Biochemist: The target, a bacterial PhoU domain-containing protein, offers a helical face where leucines and aromatic rings lie among charged side chains. How does a minibinder cover the greasy parts without stranding a charge?

Target: MKPYIDLPMMADTVQLMLKESLDAFVKEDVAMARKVTKDDQKVDQLLDQIFRELLTYMMQDMRTISRATRVLFISKYLERMADHAVNIAELVIFLVEGKIIRHSKDPQE

Starting binder: DIFDEIIEAAMKGMDDFMKSRLKEIKKKAKTGKNKKELEKMKDEFMKLVELFIKLLRILADDDEDNKEEVKEILDKIDKKIKKLEAAA

Folding the sequences together gives this model.
């Protein structure tokens, strides 16, 4: 009843995104970087779900407000961590695809 | 609550440190030298992330007073940040 499967799932997703974004950056792995940017959609959906669940709890029982506010605050920091991972992943894609364009010099681009 | 204020300050400080550390990793990677050092920096960063996530889970899943466990993890995080800053 109280355990939010969504929050642990969000935390696991964010941790993996950070690891994969850094691995993708070091290895110049565009496929891994694209996976990171897609996984951000999961984080966004989980944050929205958690927010709506917490609002429902607070409306039903005002004694939950302090704890619900803390969980919401934690969820926002997880989302910021995911944003860092996405920024790294987008940089990987930009740098690697930029190198390919420079070498090809293809006017048909 | 003073305890919540301390936690918020710690999480903001952690977020700022993570942003700064990620900039350092990106800068080091662009020079292209010393891939072993870069992997070490990445591994050290991810260990700090694991501690931070563990803290967040304890704070979120609290059914009882866990202030001692929170203090212990905050101390570990602070020590790890100071060690990383001293090595830089």
């Amino acid at each position: 009843m109280k355990p939010y499967i969504d929050l642990p799932m969000m935390a696991d997703t964010v941790q993996l995104m950070l690891k994969e974004s850094l691995d993708a950056f070091v290895k110049e792995d565009v496929a891994m970087a694209r996976k990171v940017t897609k996984d951000d959609q999961k984080v966004d959906q989980l944050l929205d779900q958690i927010f709506r669940e917490l609002l429902t709890y607070m409306m039903q029982d005002m004694r939950t407000i302090s704890r619900a506010t803390r969980v919401l605050f934690i969820s926002k920091y997880l989302e910021r961590m995911a944003d860092h991972a996405v920024n790294i992943a987008e940089l990987v894609i930009f740098l690697v695809e930029g190198k390919i364009i420079r070498h090809s010099k293809d006017p048909q681009e | 609550d003073i305890f919540d204020e301390i936690i918020e300050a710690a999480m903001k400080g952690m977020d700022d440190f993570m942003k700064s550390r990620l900039k350092e990793i990106k800068k080091k990677a662009k020079t292209g030298k010393n891939k072993k050092e870069l992997e070490k920096m990445k591994d050290e960063f991810m260990k700090l992330v694991e501690l931070f996530i563990k803290l967040l889970r304890i704070l979120a899943d609290d059914d009882e007073d866990n202030k001692e466990e929170v203090k212990e993890i905050l101390d570990k995080i602070d020590k790890k940040i100071k060690k990383l800053e001293a090595a830089a």

Structural biologist: It lays two helices across that face. All structures and binding changes here come from prediction, with nothing measured at the bench. Each round alters the reference, the best binder so far.

Biochemist: What do L56F and R57K do on the second helix?

Structural biologist: The pair is predicted to be advantageous and becomes the reference. F56 keeps leucine's contacts with target I74 and L78 and reaches M81, while K57 retains the salt bridge to target D12 and adds P8. Fuller nonpolar coverage may explain the gain.

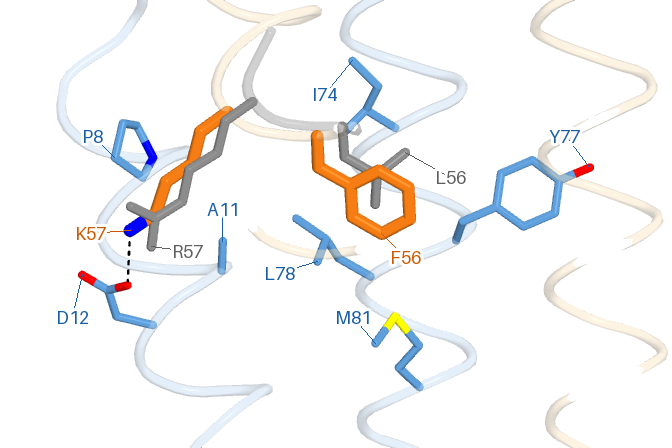
L56F and R57K near target P8, D12, I74, L78 and M81, with old side chains gray, new ones orange and target residues blue. Dashes in these pictures mark polar contacts in a single prediction; a bond that most other predictions lack is treated as absent in the text.

Biochemist: And D4E on the first helix, with A60L on the second?

Structural biologist: That is a poorer predicted binder. E4 preserves the salt bridge to target R70, and L60 extends beyond target L7 to V71 and I74. Binder K57 loses P8, however, so the bulk may disturb neighbouring packing.

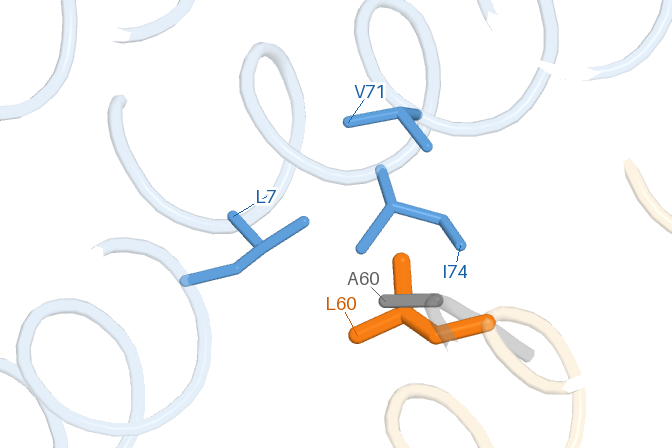
A60L beside target L7, V71 and I74.

Biochemist: What about K57I, L59I and, on the third helix, E64D?

Structural biologist: They are predicted to be tolerated, leaving the reference unchanged. I57 trades the bridge to target D12 for packing on L7, I59 adds target R70, and position 64 stays off the interface. New packing perhaps offsets the lost charge pair.

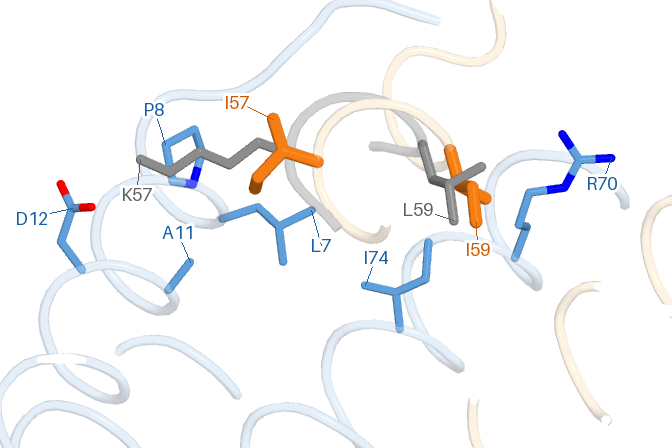
K57I and L59I near target L7, P8, D12, R70 and I74.

Biochemist: L22V and K26L, on the first helix?

Structural biologist: These too are predicted to be tolerated, and the reference stays. Valine gives up target L22 and H84 but holds I88. L26 adds I88 to its contact with target F25, possibly compensating.

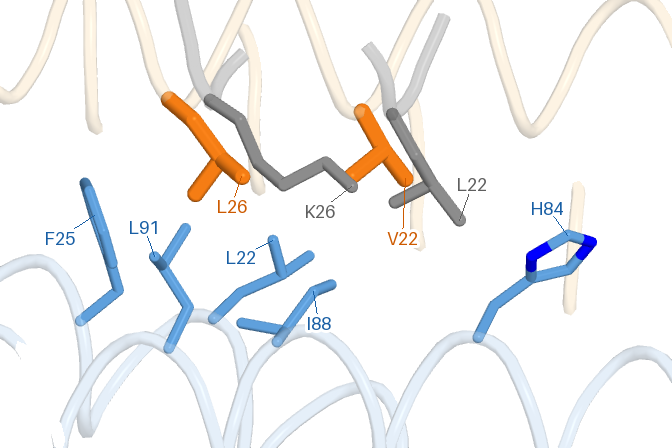
L22V and K26L near target L22, F25, H84 and I88.

Biochemist: K12L with L22K, on that same helix?

Structural biologist: Expect a much weaker binder. Position 12 hardly meets the target either way, but K22 only grazes target H84, N87 and I88, where leucine was well seated. A charge probably suits this largely nonpolar patch badly.

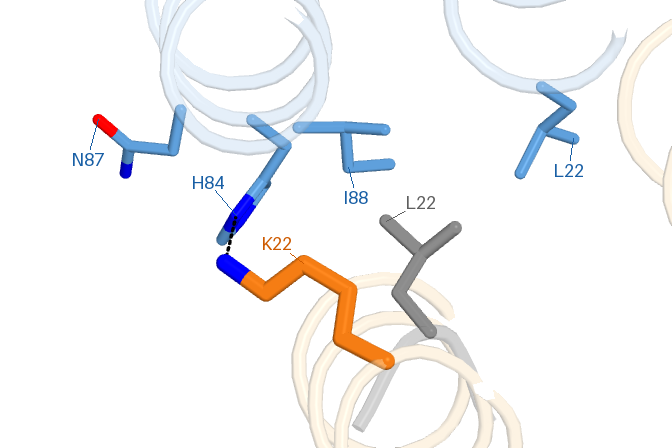
L22K among target L22, H84, N87 and I88.

Biochemist: How about K26R and E39R, one on each helix?

Structural biologist: They are predicted to be damaging. Position 26 moves from target F25 to L91, and position 39 lets go of target V26. Losing cover on the F25 and V26 patch may be the cost.

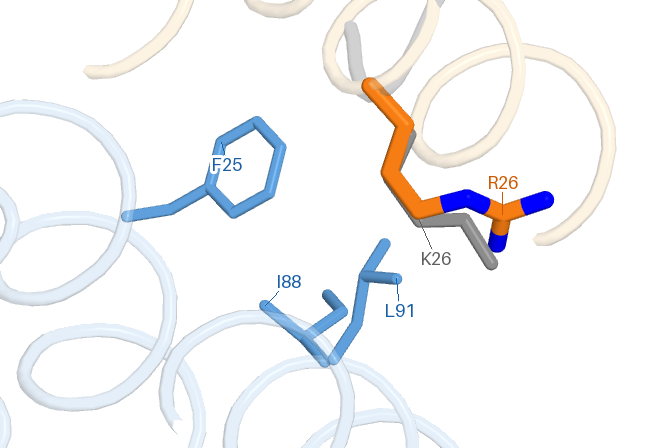
K26R near target F25, I88 and L91.

Biochemist: L38F, M46I and V49P, along the second helix?

Structural biologist: The result is a far poorer predicted binder, and the pose shifts. F38 finds target F25, but I46 keeps only L22 of methionine's target partners L18, K19 and L22. P49 still meets target L18, though proline, lacking a backbone NH, probably distorts the helix.

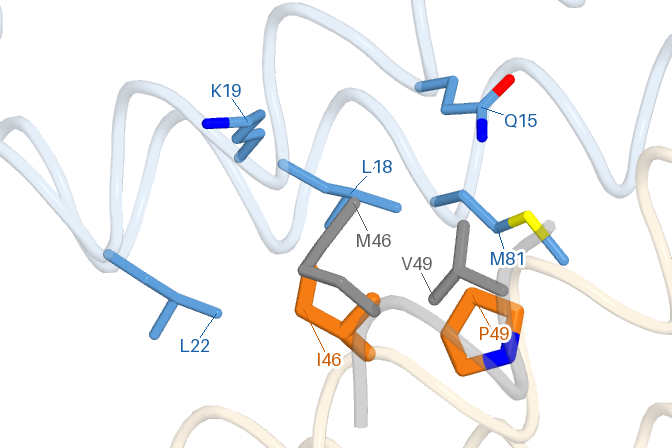
M46I and V49P near target L18, K19, L22 and M81.

Biochemist: What follows from K19S, L22Q and E64R?

Structural biologist: This version is expected to be a weaker binder. S19 loosens its hold on target H84, and R64 remains out of contact. Q22 hydrogen-bonds to H84 but abandons target L22 and I88, seemingly a poor exchange.

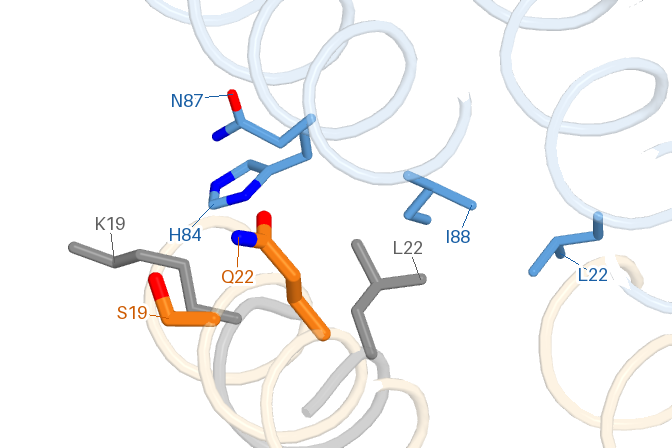
K19S and L22Q near target L22, H84, N87 and I88.

Biochemist: And M11R, L22M and L38K?

Structural biologist: Together they are predicted to be highly advantageous, giving a new reference. R11 keeps target Y77, loses I74 and sits near the like-charged R80, hardly an obvious gain. M22 retains only target I88, while K38, formerly a leucine brushing V26, lies against target F25 and V26. Binder M14 and I25 also engage, so the benefit may come from repacking across the face, with no single swap isolated.

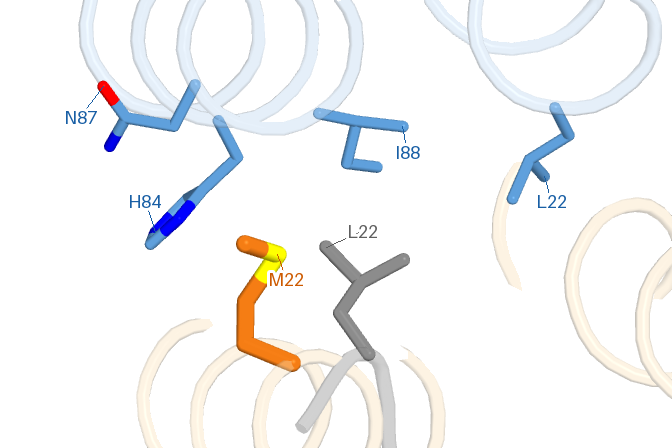
L22M near target L22, H84, N87 and I88.

Biochemist: F3N near the binder's start, with V49F?

Structural biologist: That combination is predicted to be damaging. N3 largely loses phenylalanine's packing on target R70. F49 spreads from target L18 to L22 and M81, but binder M18 loses target L18 and M81, suggesting that the ring crowds it out.

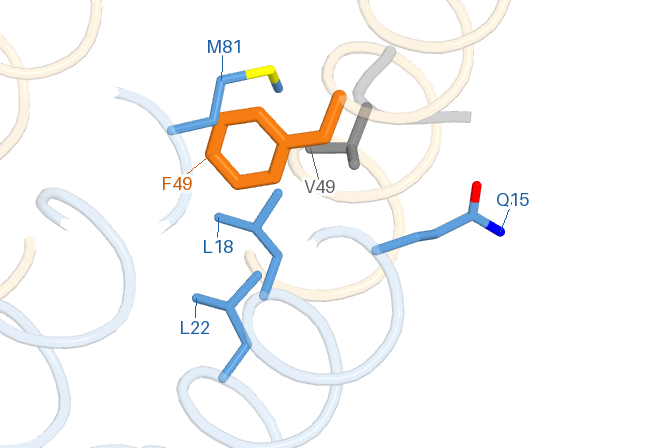
V49F near target L18, L22 and M81.

Biochemist: I7D, E8T and M18A, all on the first helix?

Structural biologist: They make a much poorer predicted binder. I7 packs on target R70, I74 and Y77, whereas aspartate keeps only Y77, albeit with a hydrogen bond. T8 loses a faint Y77 contact, and A18 cannot reach target L18 or M81. Stripping so much nonpolar surface is the likely cause.

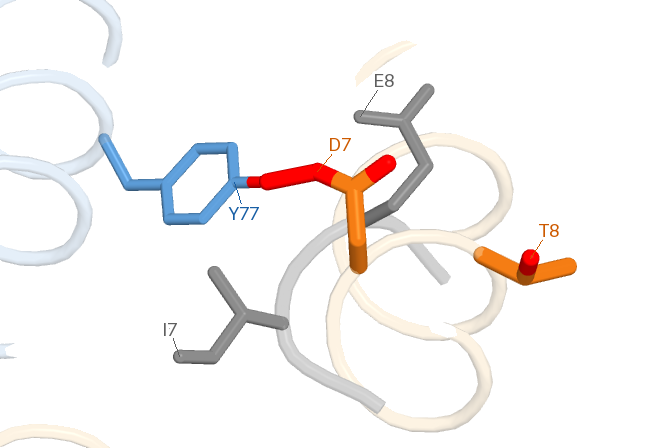
I7D and E8T near target Y77, with the old binder laid onto the new pose.

Biochemist: F52L and D61H, on the second helix?

Structural biologist: These are predicted to be severely damaging. Position 52 loses its light touch on target M81, and H61 lacks D61's backbone hydrogen bond to target R67. Binder M14 and M18 also lose contacts, so F52 may help brace the two helices.

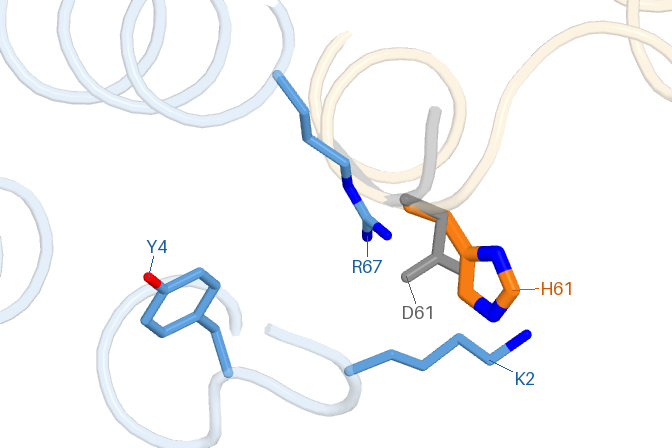
D61H near target K2, Y4 and R67.

Biochemist: E50H, with D62E in the following loop?

Structural biologist: Both together are predicted to be tolerated, without displacing the reference. Position 50 only skims target Q15 either way. E62 stays against target R67 but drops the salt bridge to R70, which therefore looks dispensable.

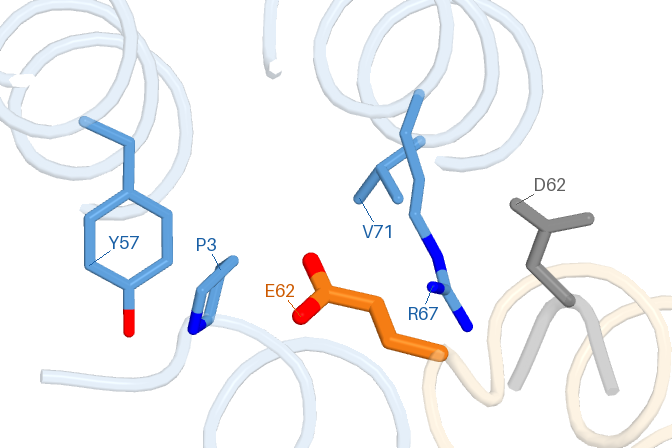
D62E near target R67 and V71, with the old binder laid onto the new pose.

Biochemist: What of I7E and K26F?

Structural biologist: This is expected to be a far weaker binder. F26 gains packing on target L91 and L95, but E7 loses target R70 and I74, and binder R11 and M14 leave Y77. The echo of I7D suggests that position 7 needs a hydrophobic side chain.

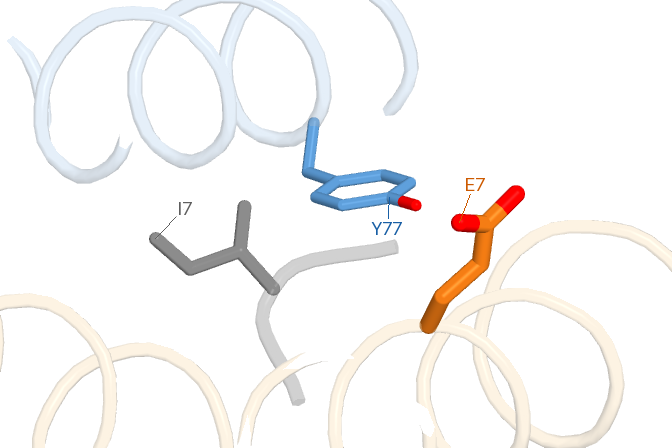
I7E near target Y77, with the old binder laid onto the new pose.

Biochemist: K35R and K42M, on the second helix?

Structural biologist: They yield a poorer predicted binder. Position 35 still rests on target V26. Methionine preserves K42's packing on target L22, D23 and V26 but cannot form its salt bridge with D23, the likeliest loss.

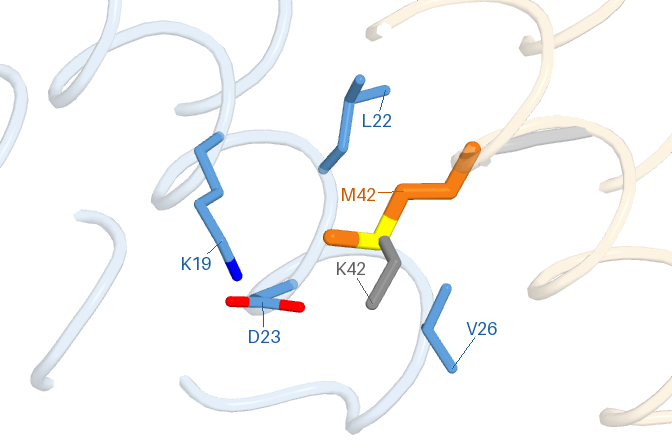
K42M beside target L22, D23 and V26.

Biochemist: R11K, M22T and L59P?

Structural biologist: The set is predicted to be damaging. K11 scarcely reaches target Y77, and T22 exchanges packing on target I88 for a hydrogen bond to H84, much as glutamine did. P59 moves from the edge of target R70 and I74 to Y4 and may strain its helix.

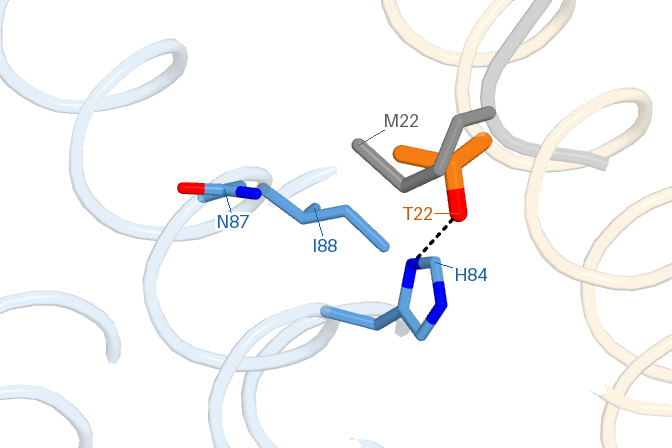
M22T near target H84, N87 and I88.

Biochemist: And I7L with R21S?

Structural biologist: That is a better predicted binder and becomes the reference. L7 releases target R70 but keeps I74 and Y77. S21 hydrogen-bonds to target H84, where arginine had no lasting contact, and binder M22 now packs on H84 too. Plausibly, this adds a polar bond without sacrificing position 22's hydrophobic contact.

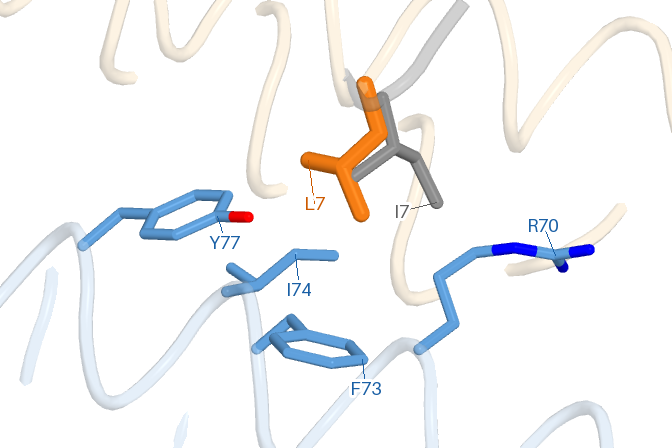
I7L near target R70, F73, I74 and Y77.

Biochemist: Which design comes out best overall?

Structural biologist: That last one, carrying I7L, M11R, R21S, L22M, L38K, L56F and R57K. It is a far better predicted binder than the start, with a confidently modelled interface.

Final binder: DIFDEILEAARKGMDDFMKSSMKEIKKKAKTGKNKKEKEKMKDEFMKLVELFIKLFKILADDDEDNKEEVKEILDKIDKKIKKLEAAA

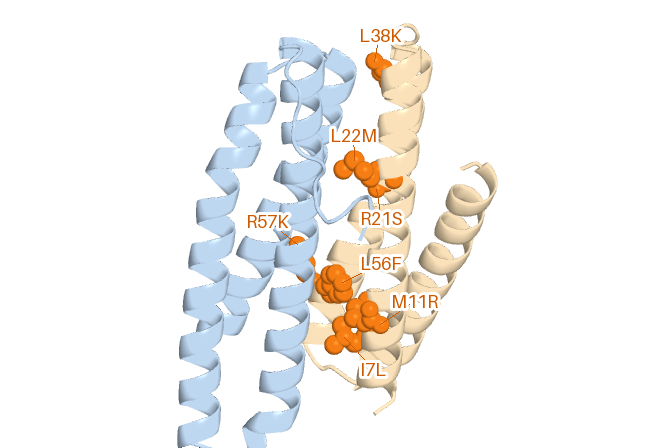
The final complex, with the target pale blue, the binder pale orange and side chains that differ from the start as orange spheres.

Biochemist: So what does this target want?

Structural biologist: The predictions favor a hydrophobic core: binder L7 and F56 on target I74 and Y77, F52 on M81, a nonpolar residue at position 22 on I88, and M46 and V49 on L18. Around it they favor lysines whose long chains can pack, with K38 over target F25 and V26 and K42 also pairing with D23. Binder S21 and D61 supply hydrogen bonds to target H84 and R67. They disfavor acids at binder position 7, polar or charged residues at 22, prolines within the second helix, and extra bulk at 49 or 60. Since the swaps come in groups, each preference remains an inference.